Interviewer: How does a small protein grip an exposed strand that needs backbone hydrogen bonds, beside a helix that mixes greasy and charged side chains? That is the problem posed by this DUF541 domain-containing protein from Alphaproteobacteria.

The target sequence: MFLRALSAAAVLAALASPAFAGGPAIWVNTSYSVQVPVNGETDTQITDQEKSLKRSMYERAARECDDLKATIALTCQITSINVSTQITRNPGTPSQVYVSANVQMQVTVK

The starting minibinder, 70 residues long: MSAEEIIDEEVIESENFVRFTIRLRDANGNELELIIEIEAPKPFSDEDRDRLLSLIKRYVLEEIRKELAQ

Folding the sequences together gives this model.
Amino acid sequence: MFLRALSAAAVLAALASPAFAGGPAIWVNTSYSVQVPVNGETDTQITDQEKSLKRSMYERAARECDDLKATIALTCQITSINVSTQITRNPGTPSQVYVSANVQMQVTVK
Amino acid sequence: MSAEEIIDEEVIESENFVRFTIRLRDANGNELELIIEIEAPKPFSDEDRDRLLSLIKRYVLEEIRKELAQ
């Protein structure tokens, strides 16, 4: 007695999920950086500035998909966010805070 | 005041990749850099690449305007 395979070939209309298989998925990587002078003299003031700059960068990163959907993207998903800060100290010049955010996204194009 | 100065601008493109880089200095002398990269698993058609580049430039200009308006 042979095996009977009932295929769920029913099918077609059940598959009528609109193909939002629109354009192919692409990778989008954005990098934003800024260098600003240190706004304080104490370690606490400098640390507070770093925290504020990092928070601002994370807030910007959280909006990237919305900004891309307003311009180039049909769908957008953040896959990674990396935020870092560095302080450059030189004698005789104001110290600088360098802050950067890198955001990787997977996007389908409009 | 919006006397911002573009320091550098670069477009790199190939069959499946586009990168746009802009560096500028705001009125306070702070340096900013914005990079956007797009990589596709298959080569872009010429038409799709041109459309993406136009959209990238618009995205970058919008982001610059937002940052400089602060």

Designer: The binder lays its third strand along the target's strand from W27 to Q35, and rests its helix against the target's helix from R60 to I72. Every structure and effect here comes from a prediction model, with no binding measured.

Interviewer: The first round is E31A with E33T. These binder glutamates make backbone hydrogen bonds to target Q35 and S33. Does the pair do anything to binding?

Designer: Not really, it's predicted to be neutral, so the start remains the working design. Both bonds persist, presumably because they don't depend on the side chains.

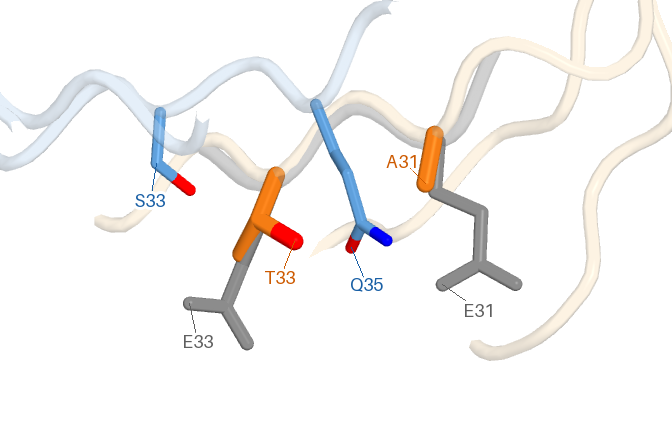
E31A and E33T near target S33 and Q35, with old side chains gray, new ones orange and target residues blue. Each close-up shows one of several predicted models, with close polar atoms joined by dashes; the text follows the consensus of the predictions, so the two can differ.

Interviewer: Binder L32 packs against target Y32 and V34. Can I order L32H without worrying about losing binding?

Designer: Yes, predicted binding improves, and L32H enters the working design. Histidine keeps that packing and adds a hydrogen bond to target Y32. A ring with polar nitrogens seems well suited to a tyrosine neighbor.

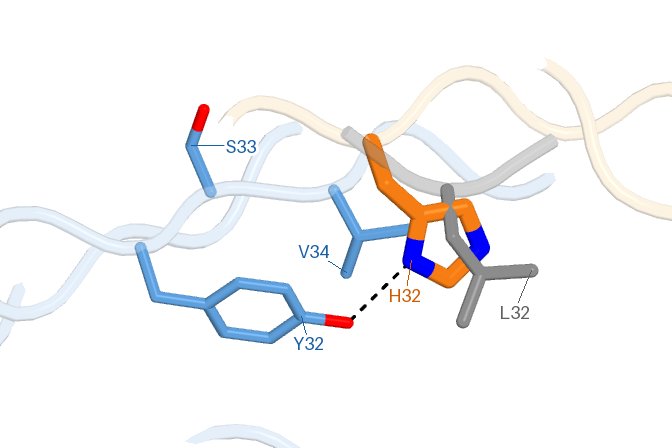
L32H with target Y32, S33 and V34.

Interviewer: Next are E31K, at the backbone pairing with target Q35, and L55Y, where the binder's helix touches target I72. Do they sacrifice binding strength?

Designer: No, modelled strength is preserved, but the working design stays put. The pairing holds, and tyrosine adds packing and a hydrogen bond with target T71. Meanwhile the binder's strand loses packing on target I26, V28 and S31, which may cancel the gain.

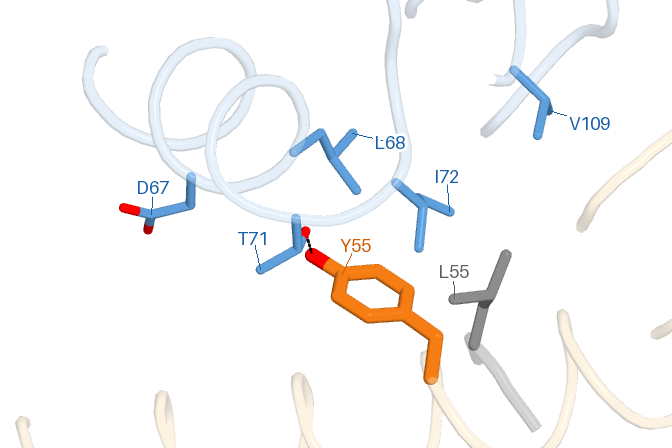
L55Y with target D67, L68, T71, I72 and V109.

Interviewer: Binder E63 forms a salt bridge with target R60 but sits near the acidic E64 and D67. Does E63K do anything?

Designer: Not really, it computes as neutral and isn't kept. Lysine bridges to target E64 and D67 while giving up R60. In such a mixed patch, reversing the charge probably just trades partners.

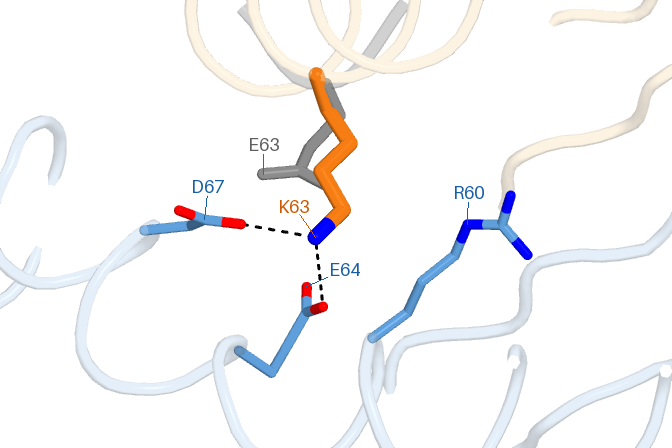
E63K with target R60, E64 and D67.

Interviewer: Now L34D, E39D and R51E. Binder L34 leans on target Y32, E39 pairs with the backbone of W27, and R51 grazes V109 and K110. Can I safely order these?

Designer: No, binding is predicted to drop, so we leave them. D34 still touches target Y32 and gains a salt bridge to R60, D39 keeps its pairing, and E51 makes no lasting contact. Stripping water from an aspartate may cost more than the bridge repays, though the substitutions aren't separated.

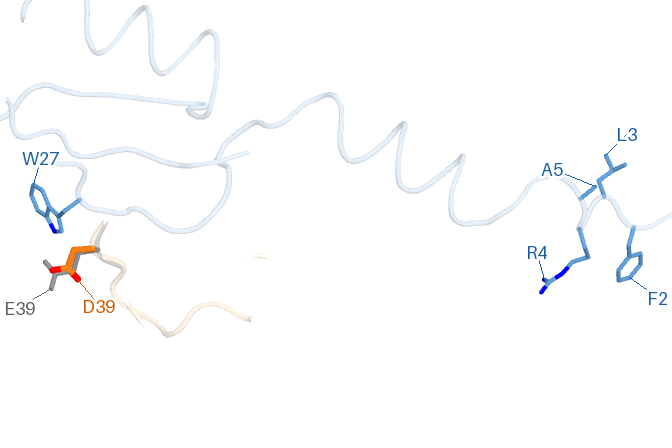
E39D with target F2, L3, R4, A5 and W27.

Interviewer: What about N30D, E33Y and L34I? The old residues pack on target V36, pair with S33 and pack on Y32, respectively. Is strength sacrificed?

Designer: Yes, predicted strength falls sharply, and they are dropped. Those contacts survive, but elsewhere binder I36 loses target V28, Y59 its hydrogen bond to E64, and E63 its bridge to R60. The binder may sit differently, with no single substitution clearly responsible.

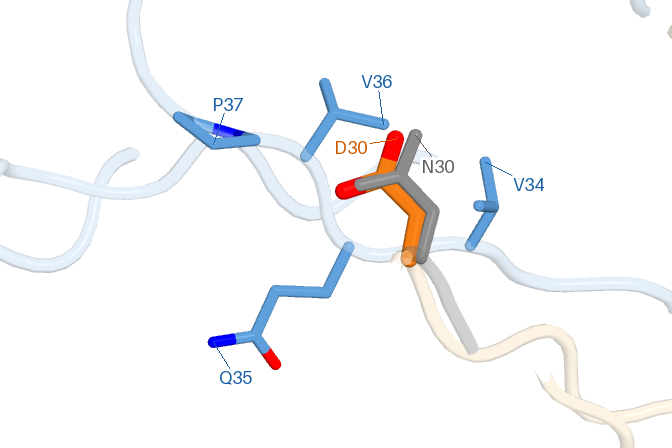
N30D with target V34, Q35, V36 and P37.

Interviewer: Then I6L and E31I. Binder I6, on the first strand, has no stable target contact, and E31 pairs with target Q35. Do they affect binding?

Designer: Yes, they strengthen it in the model, and both are carried forward. L6 stays off the interface and I31 only brushes target S33, V34 and Q35, while binder Y59 gains packing on E64 and T71. Isoleucine favors strands, which might help, but the contacts don't clearly explain the gain.

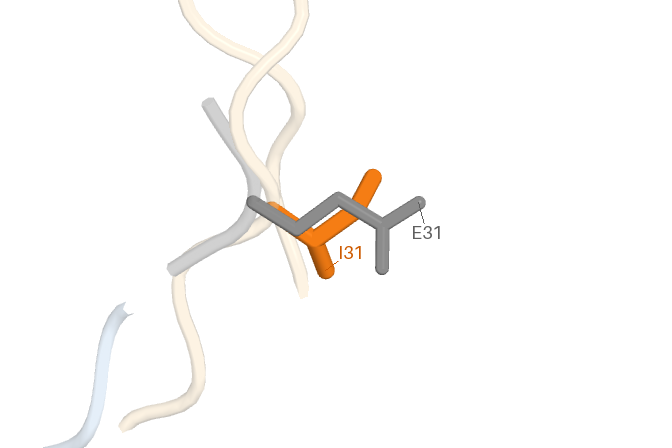
E31I, with no target residue close enough to be drawn.

Interviewer: Binder E62 is on the helix, with no lasting hold on the target. Can I order E62R without losing binding?

Designer: Yes, binding is expected to hold steady, though the working design doesn't change. Arginine forms a salt bridge with target D67, while binder R51 loses a hydrogen bond to the K110 backbone. Binder K66 already pairs with that aspartate, so another partner may add little.

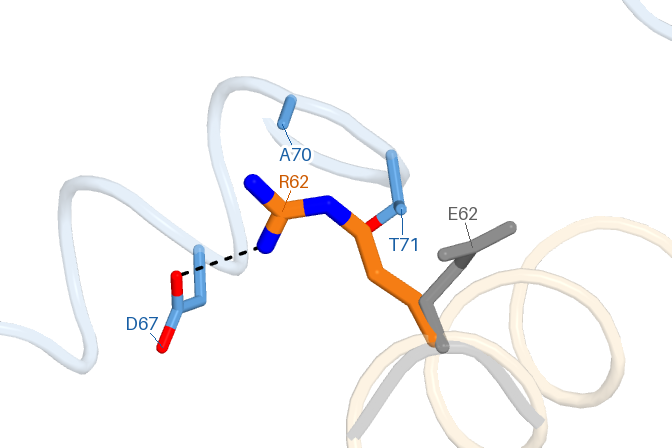
E62R with target D67, A70 and T71, the old binder laid onto the new pose.

Interviewer: Next come H32M, E63D and K66I. Binder H32 hydrogen-bonds to target Y32 and packs on it and V34, E63 bridges to R60, and K66 bridges to D67. Do these sacrifice strength?

Designer: Yes, the computed loss is large, and none is kept. Methionine retains only target V34, and I66 loses its hold altogether. D63 still bridges to R60 but lies near target D67, now without the lysine's balancing charge. Losing polar contacts on both strand and helix plausibly adds up.

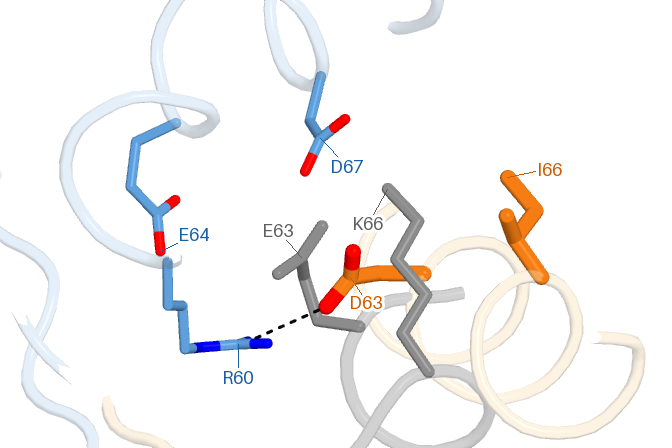
E63D and K66I with target R60, E64 and D67.

Interviewer: Now N30S, E33D and E37Q. Binder N30 rests on target V36, E33 pairs with S33, and E37 bonds to N29 through both backbone and side chain. Do they change binding?

Designer: Yes, they weaken it greatly in the prediction, so we pass. The backbone pairing stays, but serine leaves target V36, Q37 lacks the extra bond to N29, and binder Y59 loses packing on T30, E64 and T71. Aspartate is also a poor strand former. Any of these could contribute.

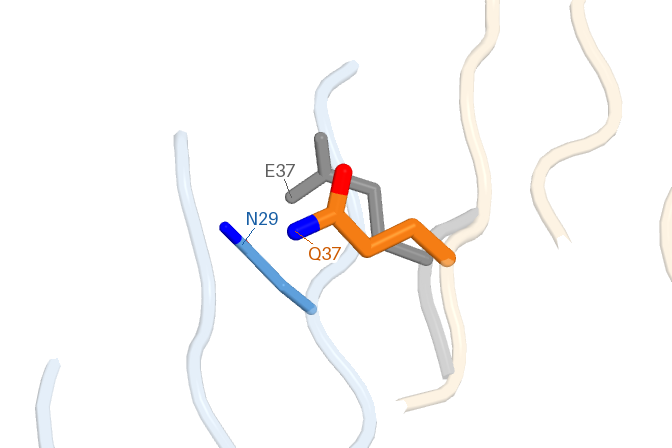
E37Q with target N29, the old binder laid onto the new pose.

Interviewer: Can I safely order N30L with H32N? That replaces the binder's contact with target V36 and its histidine against Y32 and V34.

Designer: No, expected binding drops steeply, and the working design stands. N32 keeps the histidine's hydrogen bond and packing partners, while L30 moves to target V34 and P37. Binder I38 loses V28, and some helix packing goes. That hydrogen bond alone apparently isn't enough, though either substitution could be at fault.

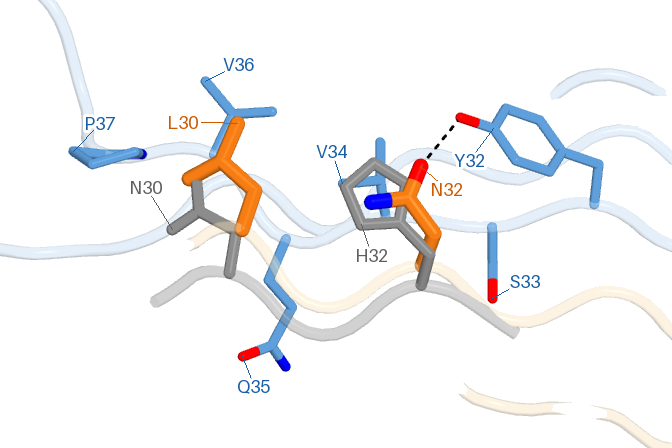
H32N and N30L with target Y32 through P37.

Interviewer: Binder I56 just grazes target I72, and K66 bridges to D67. Do I56S and K66R sacrifice strength?

Designer: No, predicted strength is preserved, without earning them a place. Serine still grazes I72 and arginine keeps the bridge. Either positive side chain seems able to serve that aspartate.

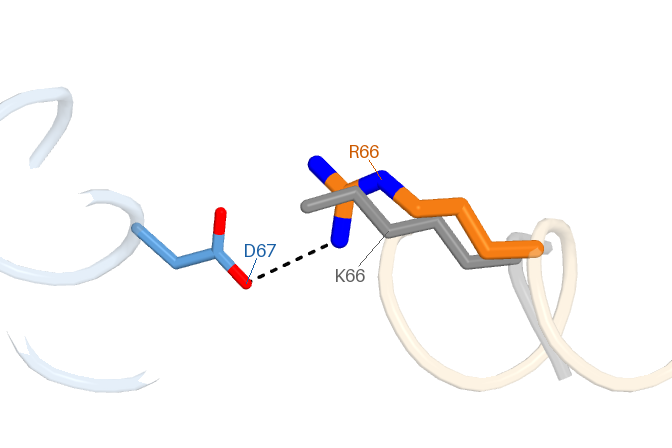
K66R with target D67.

Interviewer: Binder I35 pairs with and packs on target S31, and I38 covers I26 and V28. Do I35V and I38V do anything?

Designer: Not really, they're neutral in the model and aren't adopted. V35 keeps only the backbone bond, and V38 reaches only target I26. The strand appears to tolerate this trimming, perhaps because its pairing is intact.

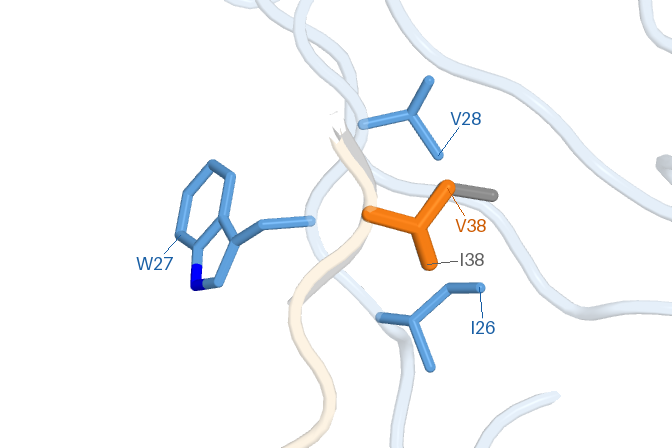
I38V with target I26, W27 and V28.

Interviewer: Then E33R, P41Q and Y59H. Binder E33 pairs with target S33, and P41, in a loop, skims P24 to I26. Y59 hydrogen-bonds to target E64 and packs there and on T30, L68, T71 and I72. Can I order them without losing binding?

Designer: Yes, modelled binding holds steady, so the working design is unchanged. R33 keeps the pairing and Q41 has no stable contact. H59 packs on target D67, L68, T71 and I72 and hydrogen-bonds to T71, so a smaller polar ring may do much of the tyrosine's job.

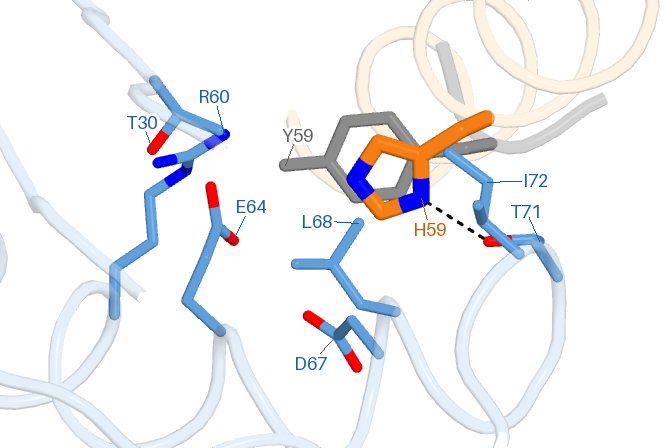
Y59H with target T30, R60, E64, D67, L68, T71 and I72.

Interviewer: Binder E67 hydrogen-bonds to and packs on target Y32, and bridges to R60. Does E67D sacrifice strength?

Designer: No, predicted strength improves, and E67D joins the working design. Aspartate keeps the packing and the bridge but loses the hydrogen bond, and binder Y59 loses packing on target T30 and E64. A shorter side chain might have less freedom to give up on binding, but the contacts don't account for the gain.

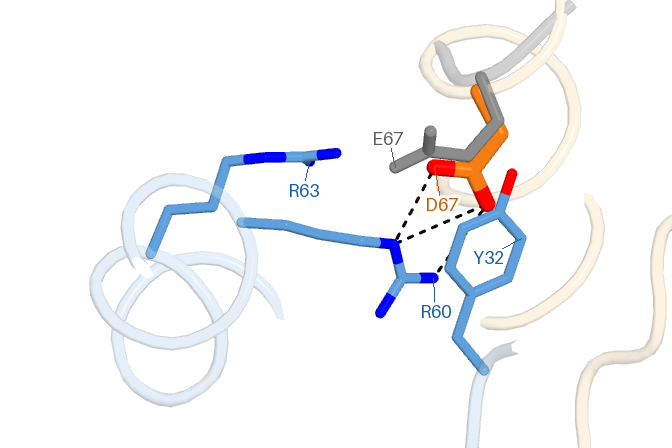
E67D with target Y32, R60 and R63.

Interviewer: Now I35S, I38L and E63Q. Binder I35 sits on target S31, I38 on I26 and V28, and E63 bridges to R60 while close to E64 and D67. Do these affect binding?

Designer: Yes, computed binding strengthens, and they are all kept. S35 retains the backbone bond, L38 covers the same residues, and Q63 hydrogen-bonds to target D67. Binder E37 and L52 gain packing on N29 and V109, while H32 and Y59 lose it on Y32 and T71. Glutamine may relieve repulsion without bringing a positive charge near target R60, but the credit belongs to the group.

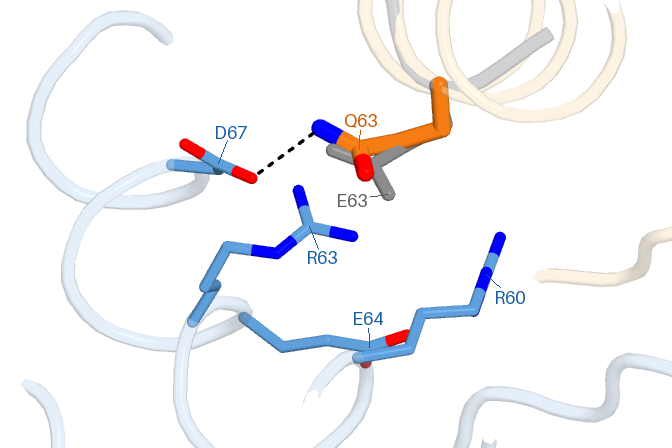
E63Q with target R60, R63, E64 and D67.

Interviewer: Which design is best overall?

Designer: This last one, carrying I6L, E31I, L32H, I35S, I38L, E63Q and E67D. It is predicted to bind far better than the start, with a confidently modelled interface.

Its sequence: MSAEELIDEEVIESENFVRFTIRLRDANGNIHELSIELEAPKPFSDEDRDRLLSLIKRYVLEQIRKDLAQ

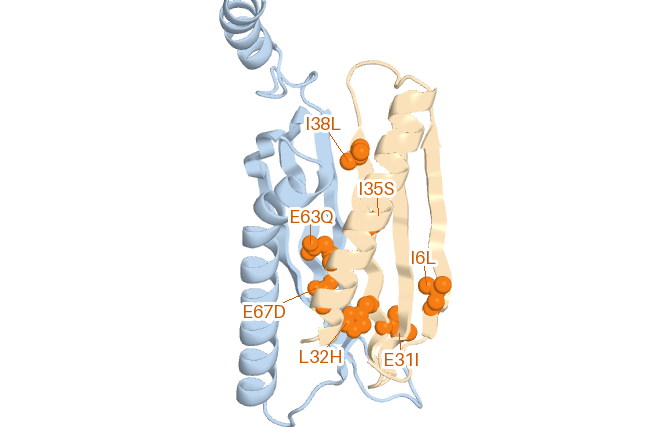
The final complex, target pale blue and binder pale orange, with side chains that differ from the start as orange spheres.

Interviewer: So what does this target want?

Designer: The predictions favor a strand whose positions 31, 33, 35, 37 and 39 pair with the target's backbone from Q35 to W27, with some latitude in their side chains. Between them, they favor histidine at binder 32, bonding to target Y32, and hydrophobic residues at 34, 36 and 38, covering Y32, T30, V28 and I26.

On the binder's helix, the favored pattern is hydrophobic residues at 52 and 55 for target V109 and I72, and a ring at 59 over L68. Neutral glutamine at 63 and a positive residue at 66 serve target D67, while aspartate at 67 meets R60.

Be wary of replacing binder N30, H32 or L34, or of removing the charge at 66. Each came with predicted losses, though always alongside other substitutions. And don't add salt bridges for their own sake, since new ones from positions 62 and 63 bring no predicted gain.